The target is the tRNA threonylcarbamoyladenosine biosynthesis protein TsaE from Cytophagales.

Target sequence: MKTITCGDIEDLPKAAKEVVSFCRDLPVWIFQGEMGAGKTTLIKAIAKEFGVGDIVSSPSFSIVNEYHNDGGETFYHCDFYRIKEQDEVLEIGVDEYIYSGKYCWLEWAENIPDYLPEEFYLIRISVNENDGREMSIKKF

Starting minibinder sequence: GLTPAQQVANERVKQNAMRQFYAVIFNEELTVEEAARELRKVYERIRKKVKPLYLPVVEYLLAKYLAGVLADQ

Folding the sequences together gives this model.
């Protein structure tokens, strides 16, 4: 288990580096936190640590965004917020992303429990008393 | 080892167990102690319904997910 504190946006690259260092041995990383807690913002910072050049935005409408870095690595950012019934993800071929072996950053993964892998990192983000962020990371 | 039919049944038991364990793991309202207790309750409910032949996969998942929940000790 690892705990990371991020007091403001200037700490975000450092926090992202710590997340990457701790989580890199599994492809699937699940992000939990209240709406507005900073899940997508942290994922953007993580993408930058992997060398993704463009700003990563939440794939709320497309469900999945695919990104590449200069080294030719592929990354997936999945947001299941709008999923009302989990079998809807069969239409987008969700197994192709989650079981690809590529890093796959999931938001709202609790909406698709039947499609989640046996192993993953769970990254929880909460707002602390000083309006900063606290992240906890557990391996399953 | 398992026969082909038993392999199918074992996979179904595994998937059902994972679904029930995930309901606990993703519940942000639970403390570490509450989550550990709820995982054990899930195991006990499955144990009462499932043939002993299929329990090893559930026990493996319980041990793994308990370790994840209790990692911060």

All the structures and outcomes below are computed predictions, not laboratory measurements.

Our model suggests that the first substitution, I25D, severely hinders recognition of the target. In the starting binder, Ile25 on helix 1 rests against target Phe140 and makes a backbone hydrogen bond to target Arg124. With Asp there, no reliable bound arrangement emerges, probably because a carboxylate is costly to bury beside an aromatic ring. The starting design remains the running best.

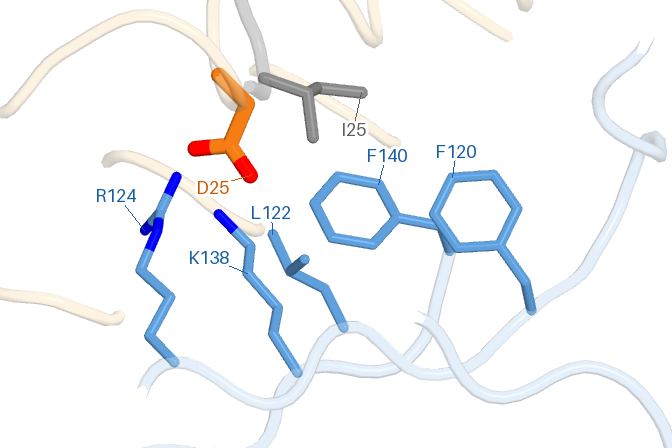
I25D is shown with the old side chain in gray, the new one in orange, and target residues including Arg124 and Phe140 in blue. The close-ups each come from a single predicted structure, whose polar contacts are dashed; the text follows the consensus of the predictions, so the two can differ.

For the Y22V mutant, predicted affinity relative to the running best falls. Binder Tyr22, on helix 1, lies against target Leu116 and Phe120 and hydrogen bonds to the backbone of target Pro117. Val keeps only the Phe120 contact, and some packing against target Gln32 and Glu118 is lost elsewhere. It seems too short to cover this hydrophobic patch.

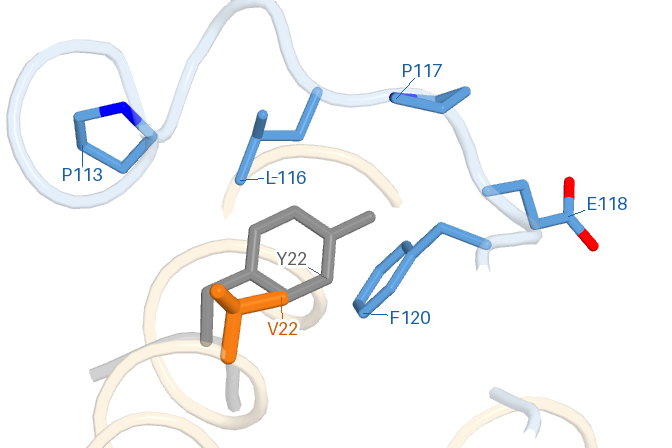
Y22V is shown with target Leu116, Pro117 and Phe120.

The I25M+E28Y mutant should bind the target less tightly than the running best. Binder Met25 keeps the contacts of Ile and adds target Phe120. In the adjoining loop, Tyr28 still meets target Gln32, reaches Arg124, and removes a negative charge near target Glu110. Apart from binder Asp72 leaving target Met1, this looks favorable, so the contacts don't explain the drop, and neither substitution can be singled out.

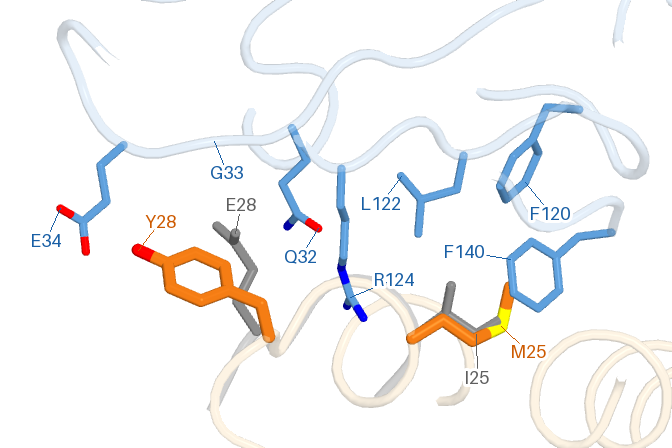
I25M+E28Y is shown with target Gln32, Phe120, Arg124 and Phe140.

As for V69L, it leaves predicted affinity about as it is. This helix 3 position keeps its backbone hydrogen bond to target Lys138, but Leu loses the contact Val has with target Phe140. Binder Lys64 also leaves that ring, and binder Ala71 leaves target Met1. These losses appear tolerable, but the substitution is not kept.

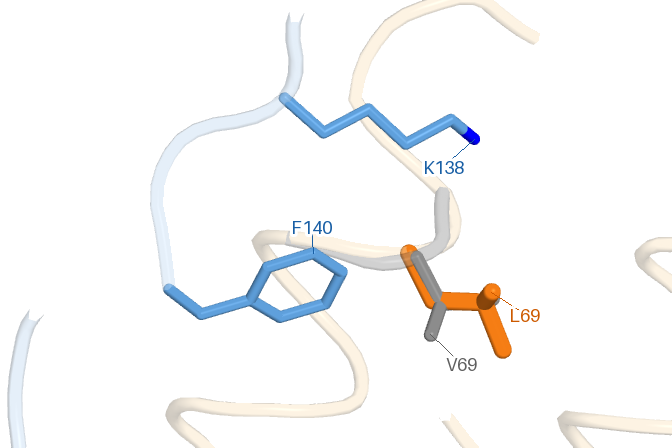
V69L is shown beside target Lys138 and Phe140.

The K64Y mutant, set against the running best, is predicted to be a much weaker binder. Lys64, on helix 3, lies along target Glu118 and Phe140 and forms a salt bridge with the glutamate. Tyr stays against Phe140 and hydrogen bonds to its backbone and to target Glu119, but the salt bridge goes, and binder Tyr60 and Leu61 also lose Glu118. A neutral ring is probably a poor replacement for a positive charge beside these acidic residues.

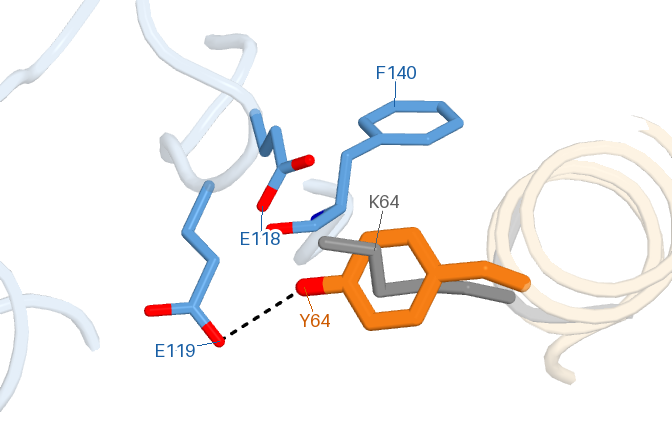
K64Y is shown with target Glu118, Glu119 and Phe140.

What is modeled next is Y54F+V69I, and it appears to enhance binding. Both sit on helix 3. Position 54 has no lasting target contact as Tyr or Phe, while Ile69 keeps Val's backbone hydrogen bond to target Lys138 and its contact with target Phe140. Binder Ala71 loses target Met1. Ile may fit more snugly, or Phe may suit the binder's fold, but their effects can't be separated. This pair becomes the running best.

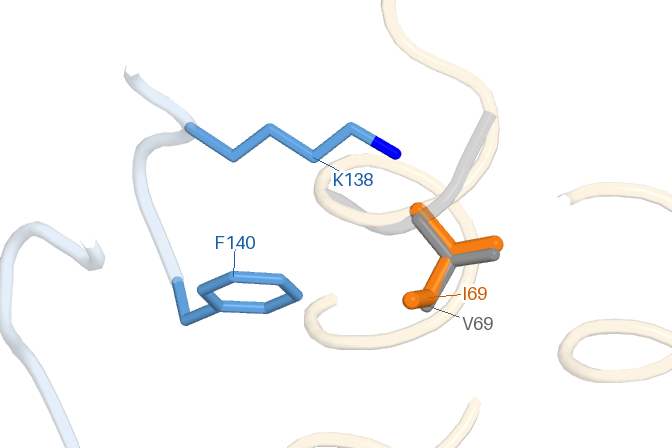
V69I is shown beside target Lys138 and Phe140.

Our model suggests that R19M hinders recognition of the target. Arg19, on helix 1, leans on target Pro113 and forms a salt bridge with target Asp114. Met preserves the proline contact but cannot pair with the carboxylate, which points to the charge as the useful feature.

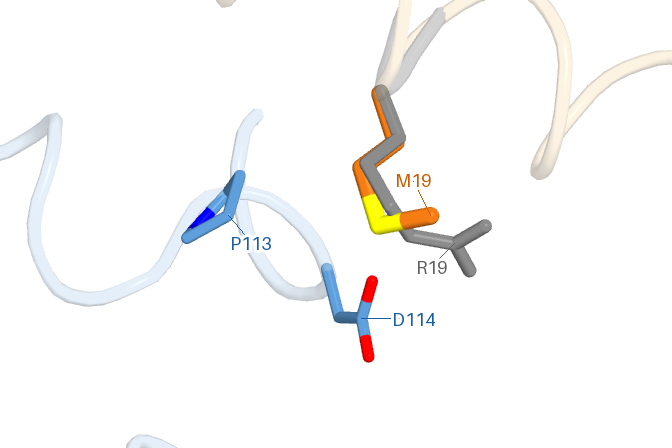
R19M is shown with target Pro113 and Asp114.

For the F26H mutant, computed affinity falls sharply. Phe26, on helix 1, nestles among target Ile30, Glu110, Leu116, Phe120 and Leu122, with a backbone hydrogen bond to target Gln32. With His, the binder can no longer be placed on the target with any certainty. A smaller, more polar ring is presumably ill suited to this largely hydrophobic pocket.

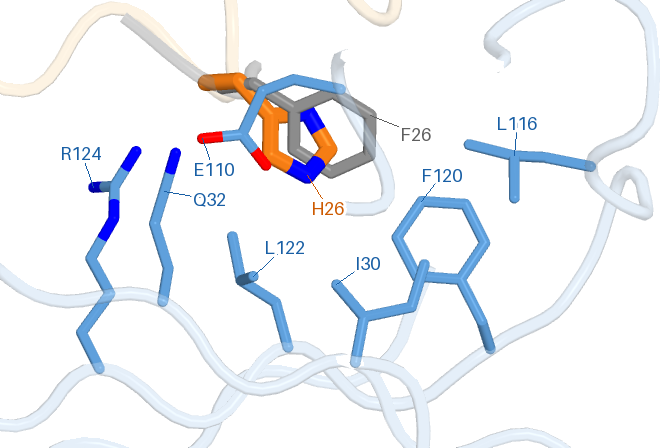
F26H is laid onto the earlier design's pose, among target Ile30, Leu116, Phe120 and Leu122.

The K14R+D72R mutant is expected to bind less tightly than the running best. On helix 1, Arg14 forms a salt bridge with target Glu118 just as Lys does, and binder loop position 72 only grazes target Met1 before and after. The contacts reveal neither the cause nor which substitution is responsible.

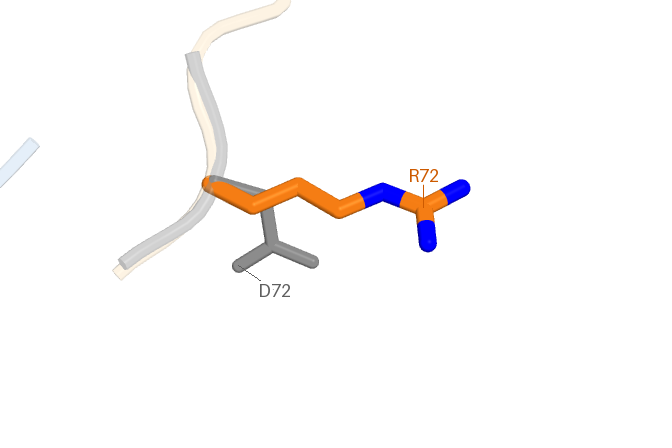
D72R is shown with no target residue near enough to draw.

As for L61A, it greatly weakens predicted affinity. Leu61, on helix 3, presses against target Glu118, whereas Ala has no stable target contact. Binder Tyr60 also loses its hydrogen bond to Glu118, and binder Lys64 trades its salt bridge with target Glu119 for a hydrogen bond to the Glu118 backbone. Leu may therefore help hold the surrounding polar contacts in place.

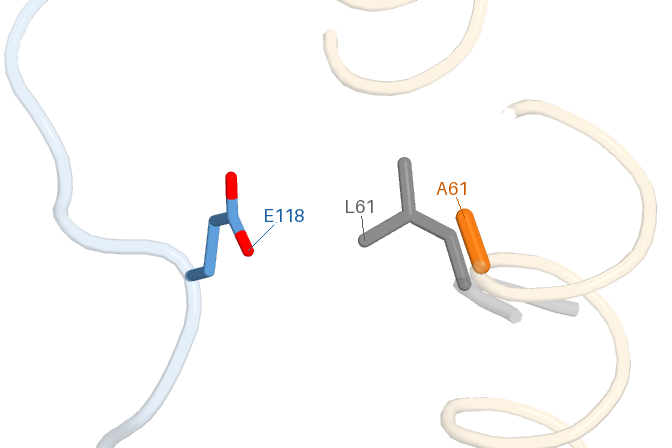
L61A is shown next to target Glu118.

The D72F mutant, set against the running best, is modeled as a roughly equivalent binder and is not kept. Asp and Phe each just brush target Met1 from this binder loop. Tolerance of such different chemistry suggests that the position contributes little.

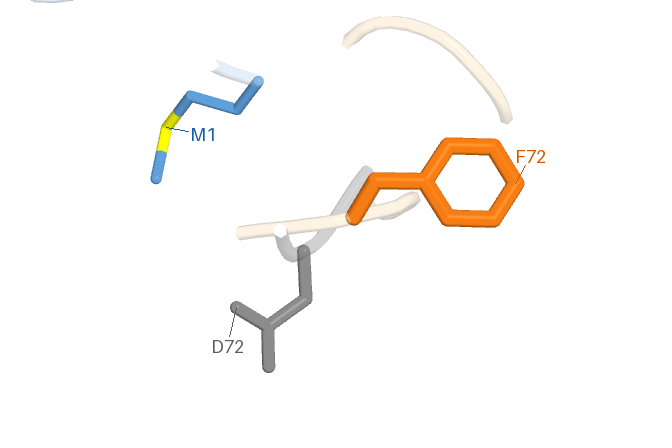
D72F is shown near target Met1.

Modeled in this case is Q15K, and it appears to leave binding essentially unaffected. Gln15, on helix 1, skims target Asp114, and Lys comes only marginally into reach of target Tyr99, Asp114 and Leu116. The new charge forms no salt bridge, which may be why it adds nothing. Gln stays.

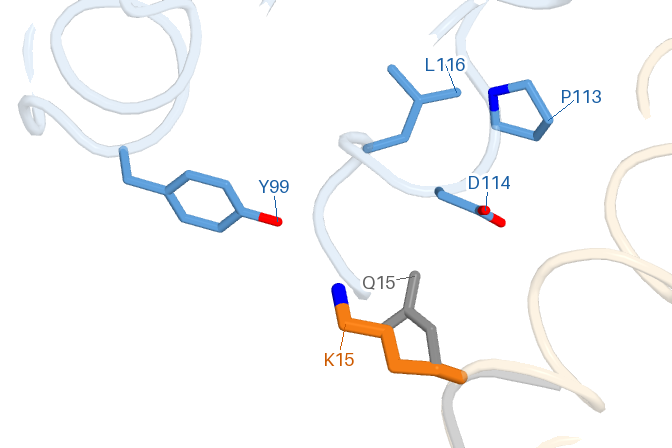
Q15K is shown with target Tyr99, Asp114 and Leu116.

Our model suggests that L61Y hinders recognition of the target. Binder Tyr61 still sits against target Glu118, and binder Lys14 gains packing there, but the hydrogen bond from binder Tyr60 disappears, as it does with Ala61. Since both smaller and larger replacements disturb that bond, Leu's particular shape seems to matter.

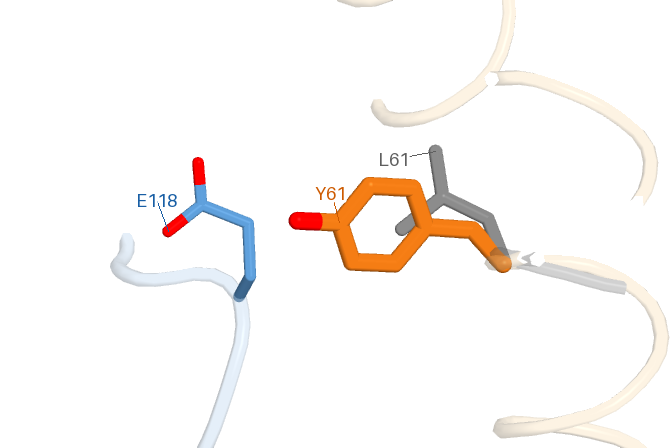
L61Y is shown next to target Glu118.

For K64Y, now made on the Y54F+V69I background, predicted affinity again falls steeply. Here binder Lys64 lies against target Glu118 and Glu119, with its salt bridge to Glu119. Tyr exchanges these for contact with target Phe140 and a hydrogen bond to its backbone. This time neighboring binder residues keep their contacts, strengthening the inference that the lysine's own hold on the acidic pair is important.

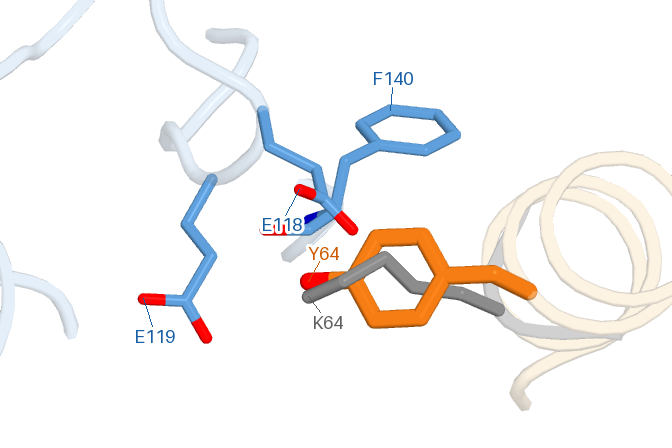
K64Y is shown on this background with target Glu118, Glu119 and Phe140.

The N27E mutant should, by prediction, bind less tightly than the running best. Binder loop residue Asn27 hardly reaches target Arg124, while Glu gains a backbone hydrogen bond to it, though no salt bridge. That added contact doesn't account for the decline.

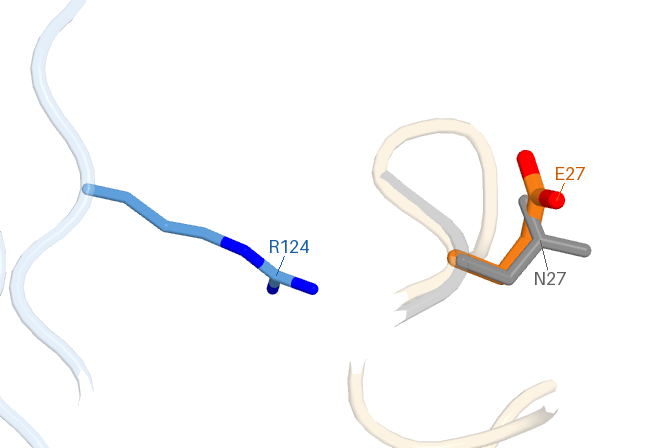
N27E is shown beside target Arg124.

As for Y22F, it improves predicted affinity and joins the running best. Binder Phe22 keeps the ring against target Pro113, Leu116 and Phe120 while giving up the hydrogen bond to the Pro117 backbone. Elsewhere, binder Arg19 gains packing with target Asp114, and binder Glu28 comes near the like-charged target Glu110. Taken with Y22V, this suggests that the ring does the work and the hydroxyl is dispensable, perhaps because its bond doesn't repay the cost of shedding water.

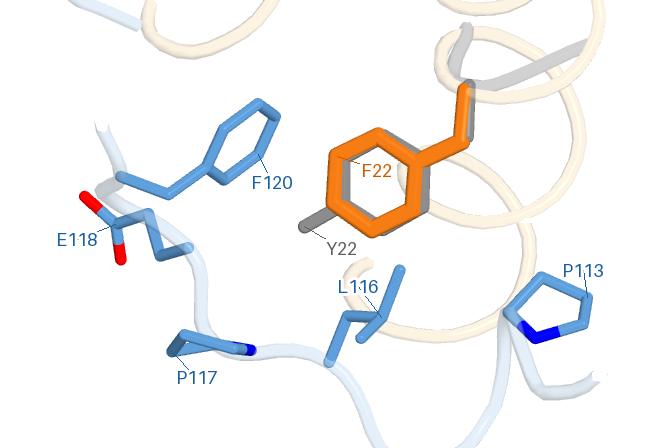
Y22F is shown with target Pro113, Leu116, Pro117 and Phe120.

The T3S mutant, set against the running best, is predicted to be an about equivalent binder and is not kept. Neither residue engages the target steadily from this N-terminal loop. Binder Arg19 loses its extra packing with target Asp114, at no evident cost.

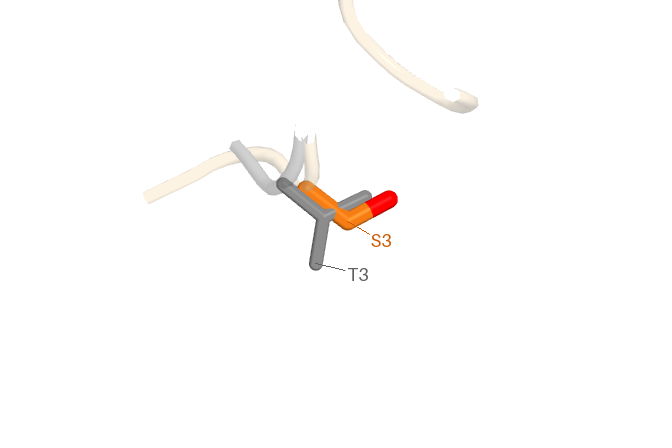
T3S is shown with no target residue close enough to draw.

What is modeled here is N16D, and it appears to enhance binding, so it is carried forward. Neither Asn nor Asp at this helix 1 position makes a persistent target contact, leaving the gain unexplained by the interface. An effect on the binder's own structure or charge balance is possible.

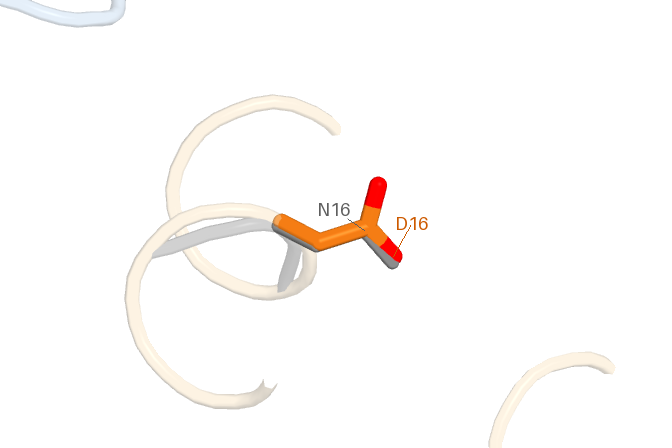
N16D is shown with no target residue within drawing range.

Our model suggests that M18H strongly hinders recognition of the target. Met18, on helix 1, rests against target Glu118, whereas His hydrogen bonds to the backbone of target Leu116 and Pro117. Binder Phe22 then picks up target Ile30 and Glu110, while binder Phe26 loses target Ile30, Leu116 and Phe120. The new polar bonds seem to shift the helix and partly unseat Phe26.

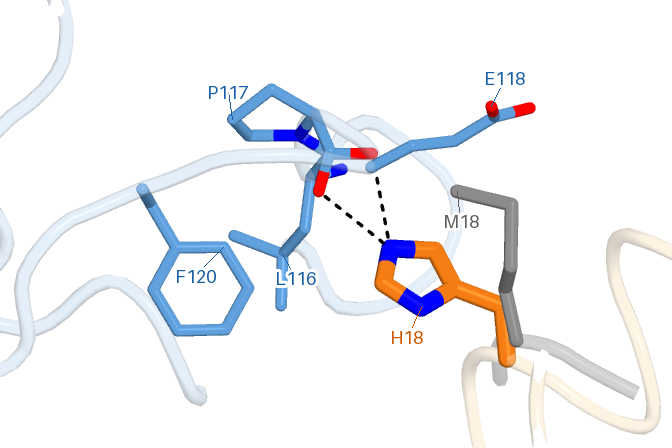
M18H is shown with target Leu116, Pro117, Glu118 and Phe120.

The best design overall carries N16D+Y22F+Y54F+V69I. It is predicted to bind far better than the start, with a confidently modeled interface.

Final sequence: GLTPAQQVANERVKQDAMRQFFAVIFNEELTVEEAARELRKVYERIRKKVKPLFLPVVEYLLAKYLAGILADQ

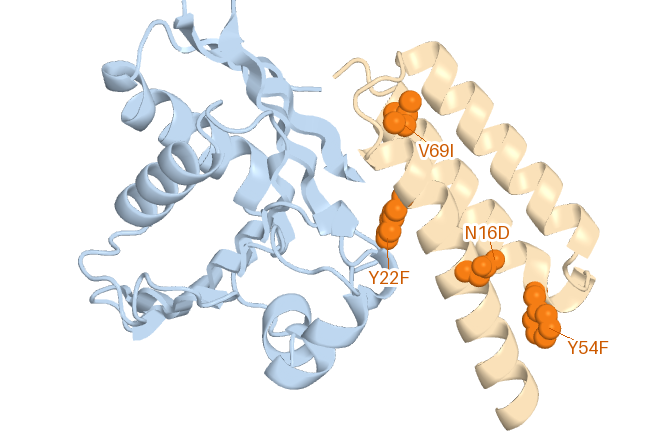
The final complex is shown with the target in pale blue, the binder in pale orange, and the side chains that differ from the start as orange spheres.

Against this target, the predictions favor hydrophobic side chains on binder helix 1. Phe26 fills the pocket around target Ile30, Leu116, Phe120 and Leu122, binder position 22 covers the adjoining surface best as Phe, and binder Ile25 meets target Phe140. Binder Tyr65 and Ile69 reach that same ring from helix 3, although Tyr65 is never varied and Ile69 is tested only together with Phe54.

Around this core, the predictions favor positive charges facing the target's acids: binder Arg19 at target Asp114, and binder Lys64 at target Glu118 and Glu119. Binder Met18 and Leu61 supply nonpolar contact with Glu118, alongside a salt bridge from binder Lys14 and a hydrogen bond from binder Tyr60. Binder Asp16 is favored without a steady contact, while positions 3, 15 and 72 tolerate the single substitutions tried.

The changes to avoid in the binder are polar or charged replacements at 18, 25 and 26, loss of the ring at 22, loss of the positive charge at 19 or 64, a much smaller or bulkier residue at 61, and Glu at 27. In these predictions, new hydrogen bonds do not make up for lost hydrophobic packing or salt bridges.